The target is a DUF3168 domain-containing protein from Coriobacteriia, or possibly one domain of it.

Target sequence: MRLNAQAVVRAHLAAELPDAEVGVKVPNPRPPSFVLVQREGGSMKDAYRDGPGIGVTCWGQTEAKAYDLAERASRAMLSLERVPGVASVAEEALRSDPDPEDSSPRWYGSYTLVTYQINS

Starting minibinder sequence: MTLDEIEAAAATWADDPELLKATMRFIGANPALVTPDATLDEALSVVEFYYLQYREREREARR

Modelled complex:
Amino acid sequence: MRLNAQAVVRAHLAAELPDAEVGVKVPNPRPPSFVLVQREGGSMKDAYRDGPGIGVTCWGQTEAKAYDLAERASRAMLSLERVPGVASVAEEALRSDPDPEDSSPRWYGSYTLVTYQINS
Amino acid sequence: MTLDEIEAAAATWADDPELLKATMRFIGANPALVTPDATLDEALSVVEFYYLQYREREREARR
């Protein structure tokens, strides 16, 4: 079974970031501290491995709070490389990304994972 | 969808029923791990993710 990396990353970040709501869609209204997790492409590397790209977008009430959340999300993401079924995690970017709708403070991290297909 | 329905579906591939029960207790105690709108596929990926971690911890504890 191919691991649904978006669902797994969402659950992992929800466990590691209890001060924020973590979702795969932005709710309306958006919570003050919110983390959006989206699979942003990637494809099977071979018959045994998947290479998902994961975007992690963190909102905070201030620039400093958004960055703090994103930095903690980065540490939680990098910790996945020690989890069974995850071969590697690479952070491709971590940047300020103000919300285009209302300029709310927001930071974006981009990650590439390699995950094993365990039940083929 | 209920935790019982998720557990029943996971039982088709989880080879250690006691470990699956421990995994489901963890998920039940941490409701943020599986949202109410999760599909069965999403929920089963989360169960598998933690089941494998518990199995690895159990194997390490035996060393």

All structures and effects described here come from a prediction model, and real binding may differ.

Q: What does Leu44→Ile/Leu52→Gln/Gln53→Lys do to the starting binder? In its third helix, Leu52 rests on the target's Ile118 and Gln53 on Val83, while Leu44 has no steady partner.

A: The mutant ranks lower, so the starting design remains the parent. Gln52 shifts to the target's Pro84, leaving Ile118 to the binder's Glu48. Lys53 keeps Val83, and Ile44 grazes Met1. A polar amide may suit this nonpolar patch less well than leucine.

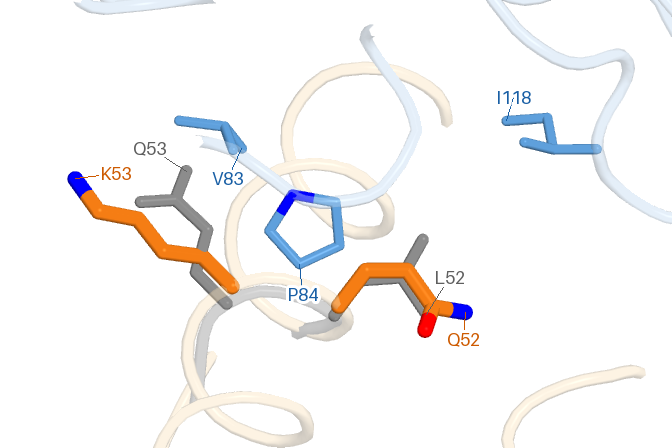
Gln53→Lys and Leu52→Gln near target Val83, Pro84 and Ile118, with old side chains gray, new ones orange and target residues blue. In every panel, a dashed line is a polar contact in that particular model; the text follows the consensus of the predictions, so the two can differ.

Q: How does Glu42→Trp/Glu48→Phe/Gln53→Tyr fare? Glu42 lies against the target's Ala7, Glu48 skims Met1, Leu3, Ile118 and Asn119, and Gln53 meets Val83.

A: It is expected to reduce affinity sharply. Trp42 adds target Val24 and Phe48 settles on Leu3 and Ile118, but Tyr53 hardly reaches Val83, and the binder's Leu33 loses Ala15. The bulky rings may shift the binder out of its fit.

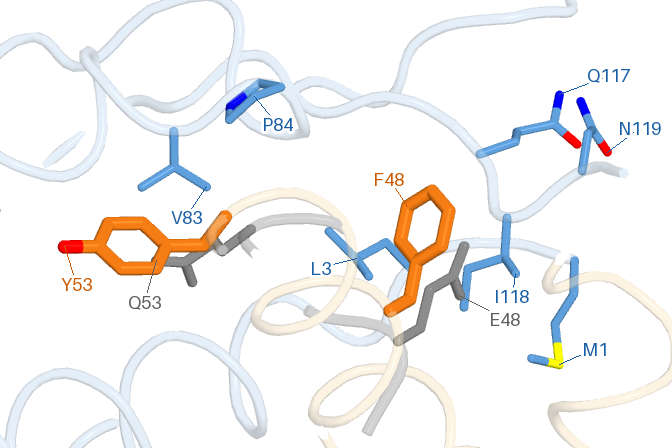
Glu48→Phe and Gln53→Tyr with target Leu3, Val83 and Ile118.

Q: What about Glu42→Lys/Leu52→Ala/Glu56→Ala? These third-helix residues touch the target's Ala7, Ile118 and Pro84, respectively.

A: The combination is predicted to be strongly deleterious, and the binder cannot be placed reliably. The alanines remove packing surface and lysine reverses a charge, either of which could be responsible.

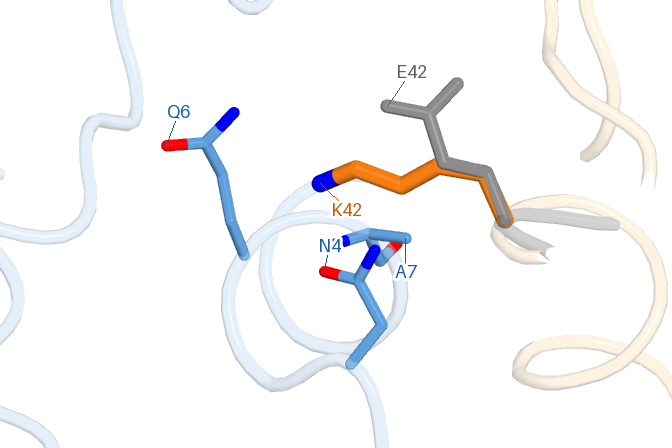
Glu42→Lys overlaid on the parent's pose, beside target Asn4, Gln6 and Ala7.

Q: What follows from Tyr50→Phe/Leu52→Tyr/Glu56→Leu? Tyr50 brushes the target's Ala11, His12 and Ala15, Leu52 meets Ile118, and Glu56 meets Pro84.

A: This mutant ranks far lower. Tyr52 spreads over target Pro84, Ile118 and Asn119, Leu56 keeps Pro84, and Phe50 stays marginal. The contacts do not explain the drop.

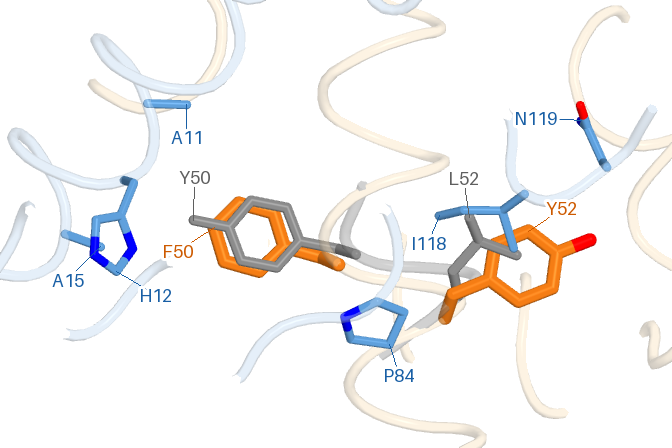
Leu52→Tyr and Tyr50→Phe with target Ala11, Ala15, Pro84 and Ile118.

Q: How does the binder respond to Ala32→Met/Val46→Ala/Leu52→Ile? Ala32, in a loop, makes a backbone hydrogen bond to the target's Arg10. Val46 covers Ala7 and Ala11, and Leu52 touches Ile118.

A: The mutations are expected to hurt badly, leaving no dependable binding mode. Alanine at 46 may be too short to reach the target's small alanines, and methionine may crowd the loop.

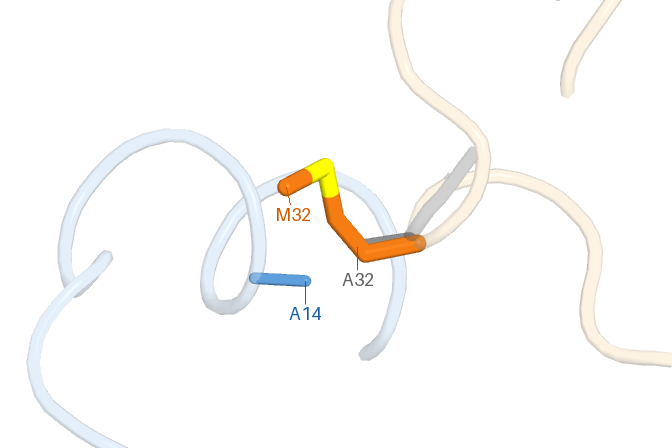
Ala32→Met overlaid on the parent's pose, near target Ala14.

Q: And Ala32→Gly/Glu42→Lys/Tyr50→Arg? Ala32's backbone bonds to the target's Arg10, Glu42 contacts Ala7, and Tyr50 lies loosely by Ala11, His12 and Ala15.

A: A large loss of affinity is expected, and the binder's placement becomes uncertain. Glycine could loosen the loop, while the added positive charge may be unwelcome near the target's Arg10.

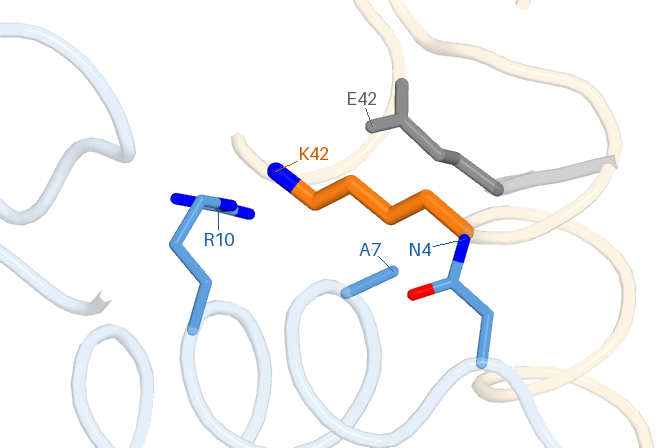
Glu42→Lys overlaid on the parent's pose, with target Asn4, Ala7 and Arg10.

Q: What is the effect of Glu42→Asn/Leu52→Arg/Gln53→Glu? The original residues lean on the target's Ala7, Ile118 and Val83, respectively.

A: The mutant ranks far below the parent and finds no convincing position. Charges at 52 and 53 may be a poor match for nonpolar target side chains, though the loss of Glu42 could matter as much.

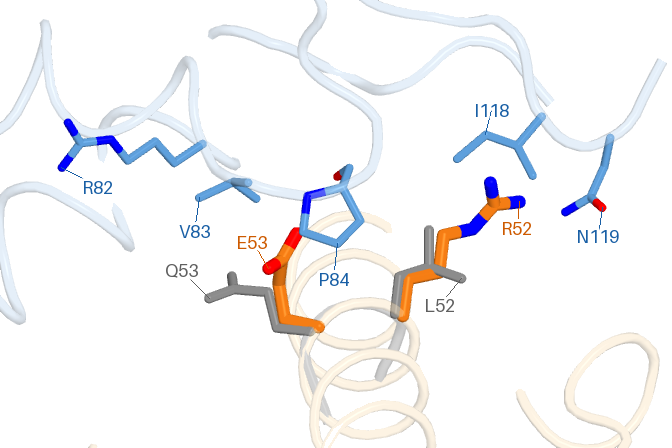
Gln53→Glu and Leu52→Arg overlaid on the parent's pose, near target Val83, Pro84 and Ile118.

Q: What happens with Glu18→Ser/Tyr50→Phe/Arg55→Gln? Glu18, in the second helix, and Arg55 have no steady target contact, and Tyr50 only skims the target's Ala11, His12 and Ala15.

A: The set is predicted to be highly deleterious. Ser18 and Gln55 stay clear of the target, Phe50 grazes Ala11, and the binder's Glu48 gains Ile118. These small changes offer no clear explanation.

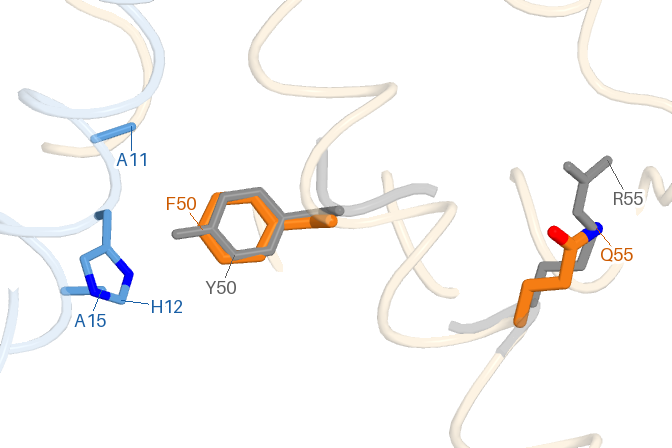
Tyr50→Phe and Arg55→Gln, with target Ala11, His12 and Ala15.

Q: How does Thr12→His/Trp13→Tyr/Ala32→Ser compare? Thr12 and Trp13, in the first helix, lack steady partners, while Ala32 bonds through its backbone to the target's Arg10.

A: It is expected to enhance affinity and becomes the parent. Ser32 keeps the hydrogen bond, and the binder's His12 has no steady contact. Tyr13 now reaches target Ile118, as does Glu48, while Leu44 gains Met1 and Ser45 gains Leu3. The smaller ring at 13 may let the binder settle against both ends of the target chain, though no mutation is tested alone.

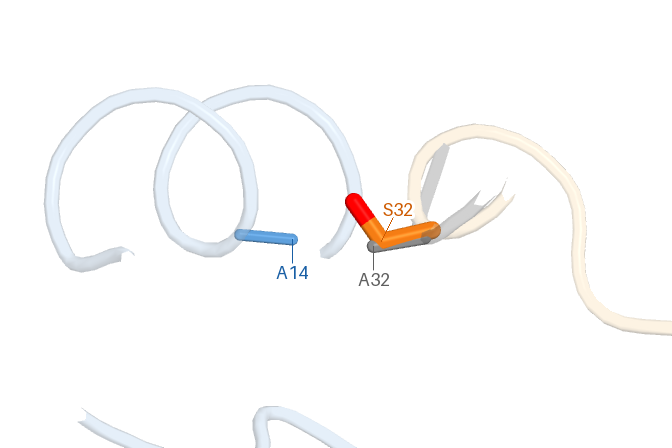
Ala32→Ser near target Ala14.

Q: What does Ser32→Tyr/Asp41→Glu/Phe49→Ile do to this parent? Ser32 bonds to the target's Arg10 and Asp41 to Asn4, and Phe49 nestles among Val8, His12, Leu80 and Val83.

A: It is expected to hurt greatly, and no trustworthy complex emerges. Isoleucine probably cannot fill the mostly hydrophobic pocket as the flat ring does, and tyrosine may be too large for the loop.

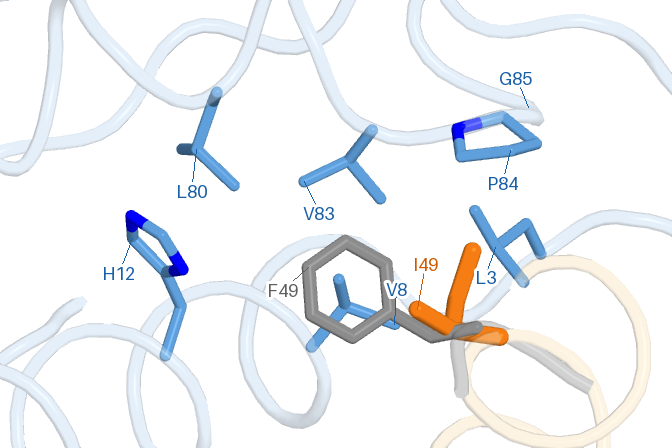
Phe49→Ile with target Val8, His12, Leu80 and Val83.

Q: What comes of Asp41→Gln/Glu42→Asp/Leu52→Ile? Asp41 hydrogen-bonds to the target's Asn4, Glu42 touches Ala7, and Leu52 now rests on Pro84.

A: The mutant ranks much lower. Gln41 merely brushes target Arg2, while Asp42 takes over the bond to Asn4 and keeps Ala7. Ile52 stays on Pro84, but the binder's Tyr13 loses Ile118. That loss may contribute, and keeping a negative charge at 42 is not enough to rescue this mutant.

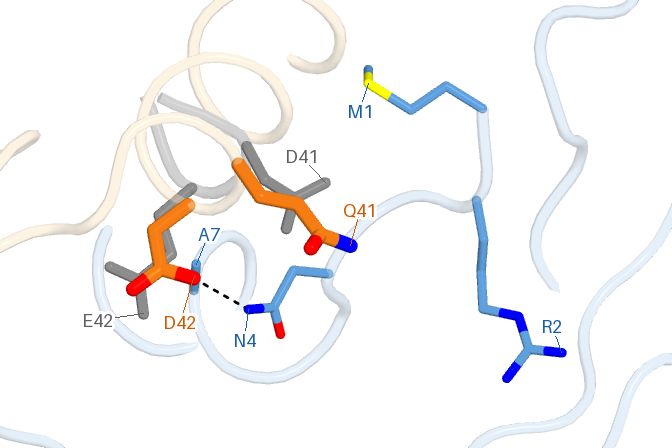
Glu42→Asp and Asp41→Gln with target Arg2, Asn4 and Ala7.

Q: How about Glu5→Asp/Leu19→Val/Leu44→Val? Glu5 and Leu19, in the first and second helices, have no steady target contact, and Leu44 touches the target's Met1.

A: These are predicted to be beneficial, and all carry forward. Asp5 and Val19 remain off the interface. Val44 keeps target Met1, which Tyr13 now also reaches, perhaps because valine leaves more room. The gain comes although Ser45 loses Leu3 and Asp41 loses its bond to Asn4, so that bond appears dispensable.

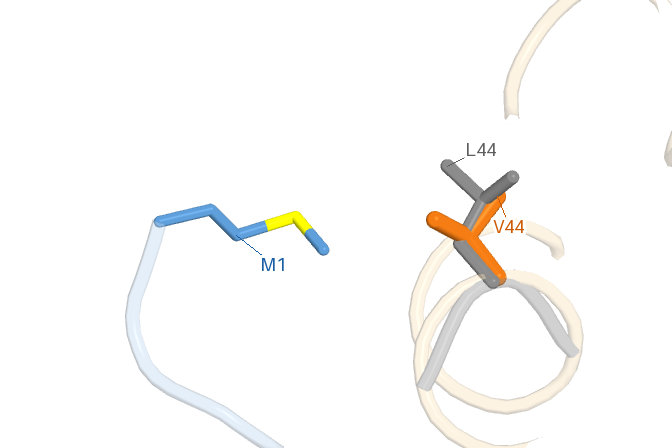
Leu44→Val beside target Met1.

Q: Where does Gly28→Ala/Glu48→Met/Tyr50→Phe land? Gly28, in the second helix, has no steady partner. Glu48 lies on the target's Ile118, and Tyr50 skims Ala11, His12 and Ala15.

A: It ranks higher and becomes the parent. Met48 keeps target Ile118, and Phe50 sits properly on Ala11. The binder's His12 gains Ser120, Ser45 regains Leu3, and Leu52 returns to Ile118. Methionine plausibly suits isoleucine better than a charged glutamate does, and Ala28 may steady its helix without touching the target. Phe50 also appeared in two much lower-ranked mutants, so its own value is uncertain.

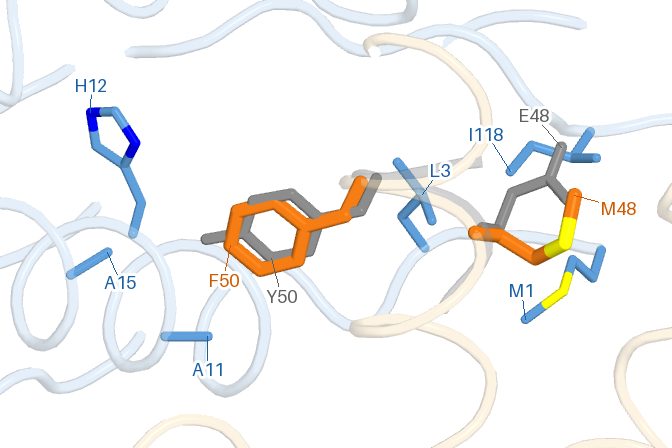
Glu48→Met and Tyr50→Phe with target Leu3, Ala11 and Ile118.

Q: What is expected of Tyr13→Val/Met48→Leu/Glu56→Val? Tyr13 spans the target's Met1, Ile118 and Ser120, Met48 meets Ile118, and Glu56 meets Pro84.

A: It is expected to reduce affinity. Leu48 keeps target Ile118 and adds Met1, and Val56 keeps Pro84. However, Val13 makes only glancing contact, and the binder's His12 loses Ser120. Valine seems too short to bridge the target's two ends.

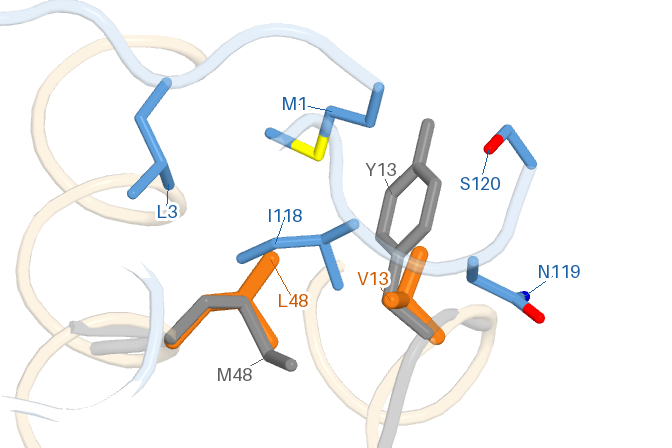
Tyr13→Val and Met48→Leu with target Met1, Ile118 and Ser120.

Q: And Tyr13→Phe/Leu52→Asn/Glu56→Gln? Tyr13 touches the target's Met1, Ile118 and Ser120, Leu52 covers Pro84 and Ile118, and Glu56 lies on Pro84.

A: The parent stays, as this mutant ranks lower. Phe13 keeps the ring's contacts and adds target Asn119, and Gln56 holds Pro84. Asn52 gives up Ile118 and scarcely meets Pro84, while Ser45 loses Leu3. Weaker hydrophobic packing at 52 is a likely cause.

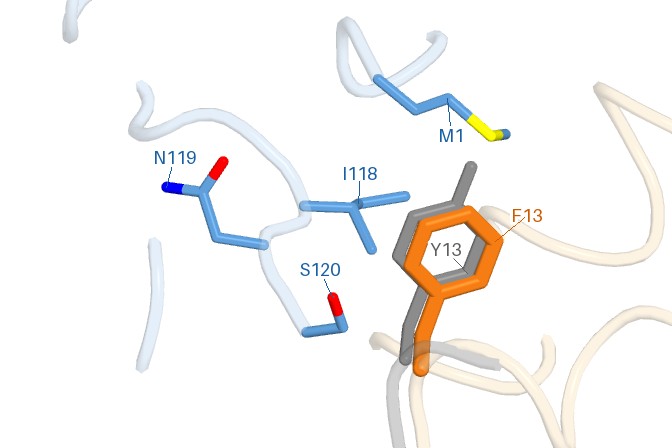
Tyr13→Phe with target Met1, Ile118, Asn119 and Ser120.

Q: How does Tyr13→Phe/Glu42→Gln/Phe49→Trp turn out? Tyr13 bridges the target's chain ends, Glu42 contacts its Ala7, and Phe49 occupies the pocket of Val8, His12, Leu80 and Val83.

A: The prediction is strongly deleterious, with no reliable docking. Phe13 held its place in the previous mutant, so suspicion falls on tryptophan overfilling the pocket or on the lost charge at 42.

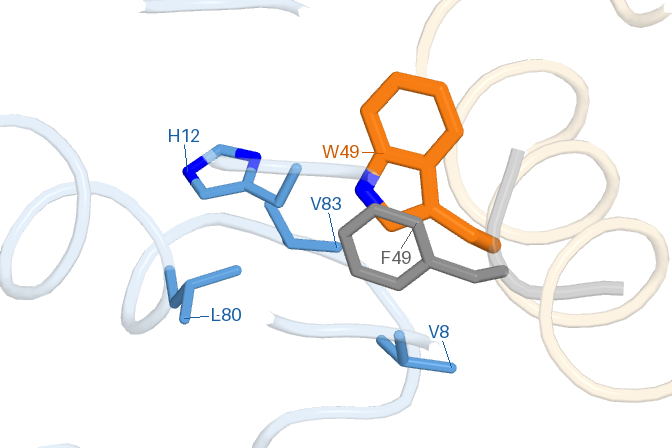
Phe49→Trp overlaid on the parent's pose, among target Val8, His12, Leu80 and Val83.

Q: What does Leu33→Phe/Phe50→Arg/Leu52→Gln bring? Leu33, in the loop, bonds through its backbone to the target's Arg10 and covers Ala11 and Ala15. Phe50 touches Ala11, and Leu52 touches Pro84 and Ile118.

A: It is expected to hurt. Phe33 preserves the loop's contacts, but Arg50 has no steady partner and Gln52 only skims its neighbors. The binder's Phe49 trades target His12 for Gly85 and Val86, and the contacts with Ser120 and Leu3 disappear. Polar residues at 50 and 52 may let the helix slide.

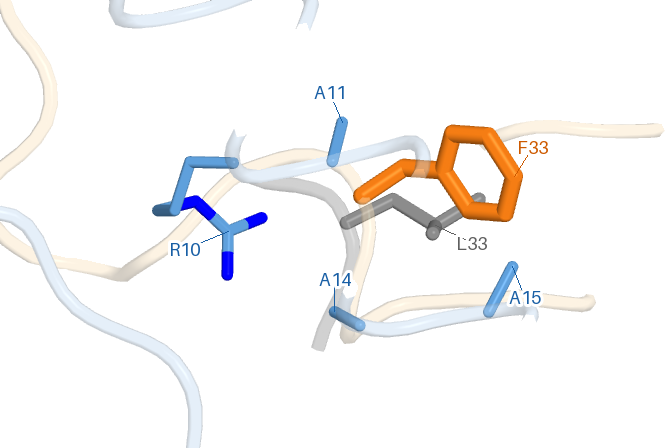
Leu33→Phe with target Arg10, Ala11, Ala14 and Ala15.

Q: What about Ser32→Leu/Leu33→Arg/Ser45→Glu? Both loop residues make backbone bonds to the target's Arg10, and Leu33 also covers Ala11 and Ala15. Ser45 sits against Leu3 and Asn4, hydrogen-bonding to the latter's backbone.

A: Affinity is expected to fall steeply, and the binding mode is left unresolved. Arg33 would bring a positive charge near the target's Arg10, and Leu32 and Glu45 may be too large for their sites.

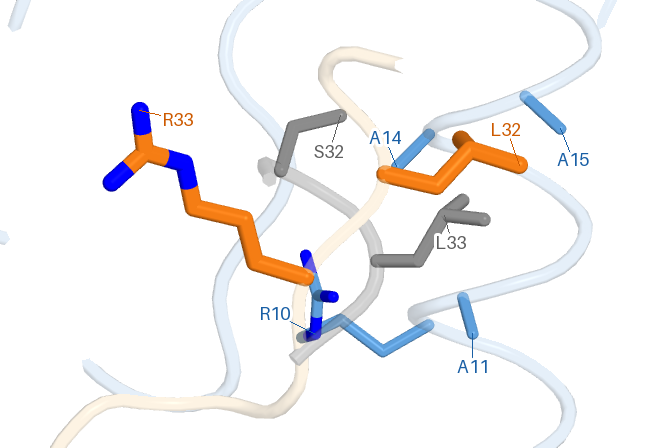
Leu33→Arg and Ser32→Leu overlaid on the parent's pose, near target Arg10, Ala11, Ala14 and Ala15.

Q: How does Glu42→Lys/Val46→Ala/Phe49→Met perform? Glu42 touches the target's Ala7, Val46 covers Ala7 and Ala11, and Phe49 fills the pocket by Val8 and Leu80.

A: It ranks far lower and cannot be positioned with confidence. Every mutant containing Lys42 or Ala46 shares this fate, and flexible methionine may replace the ring poorly, so the causes cannot be separated.

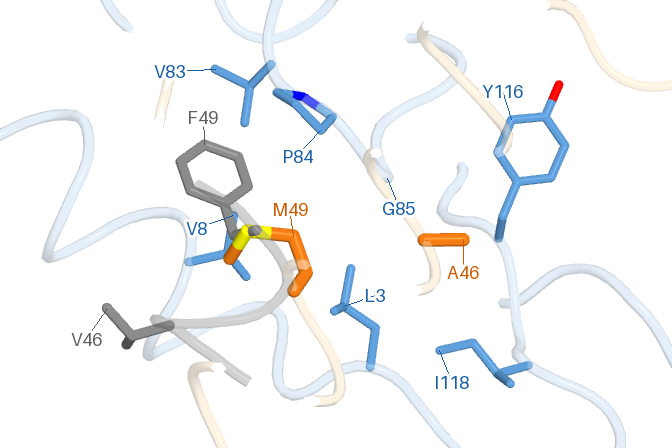
Phe49→Met and Val46→Ala with target Leu3, Val8 and Val83.

The best design combines Thr12→His/Trp13→Tyr/Ala32→Ser, Glu5→Asp/Leu19→Val/Leu44→Val and Gly28→Ala/Glu48→Met/Tyr50→Phe. It ranks far higher than the start, and its interface is predicted with confidence.

Final sequence: MTLDDIEAAAAHYADDPEVLKATMRFIAANPSLVTPDATLDEAVSVVMFFYLQYREREREARR

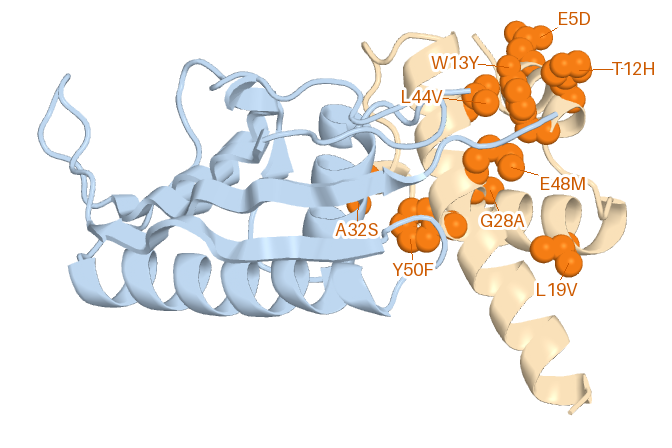
The final complex, with the target pale blue, the binder pale orange and side chains that differ from the start as orange spheres.

The predictions favor a binder anchored by its third helix, with Phe49 in the pocket of target Val8, His12, Leu80 and Val83. Around it, they favor Val46 and Phe50 on the target's alanines, Glu42 by Ala7, and a small Ser45 bonding to the backbone of Asn4. Gln53 and Glu56 line target Val83 and Pro84. The binder's loop holds target Arg10 through backbone bonds and Thr35, and seems to need alanine or serine at 32 and a hydrophobic residue at 33.

The predicted gains gather at the target's chain ends, where binder His12, Tyr13, Val44, Met48 and Leu52 cover Met1, Ile118 and Ser120. An aromatic ring at 13 and nonpolar side chains at 44, 48 and 52 appear to suit this patch. Because mutations always came in groups, single-residue preferences remain inferences. Still, the predictions argue against replacing Glu42, Phe49 or Leu52, shrinking Val46, putting glycine or bulk at 32, and setting charges against the target's nonpolar surface.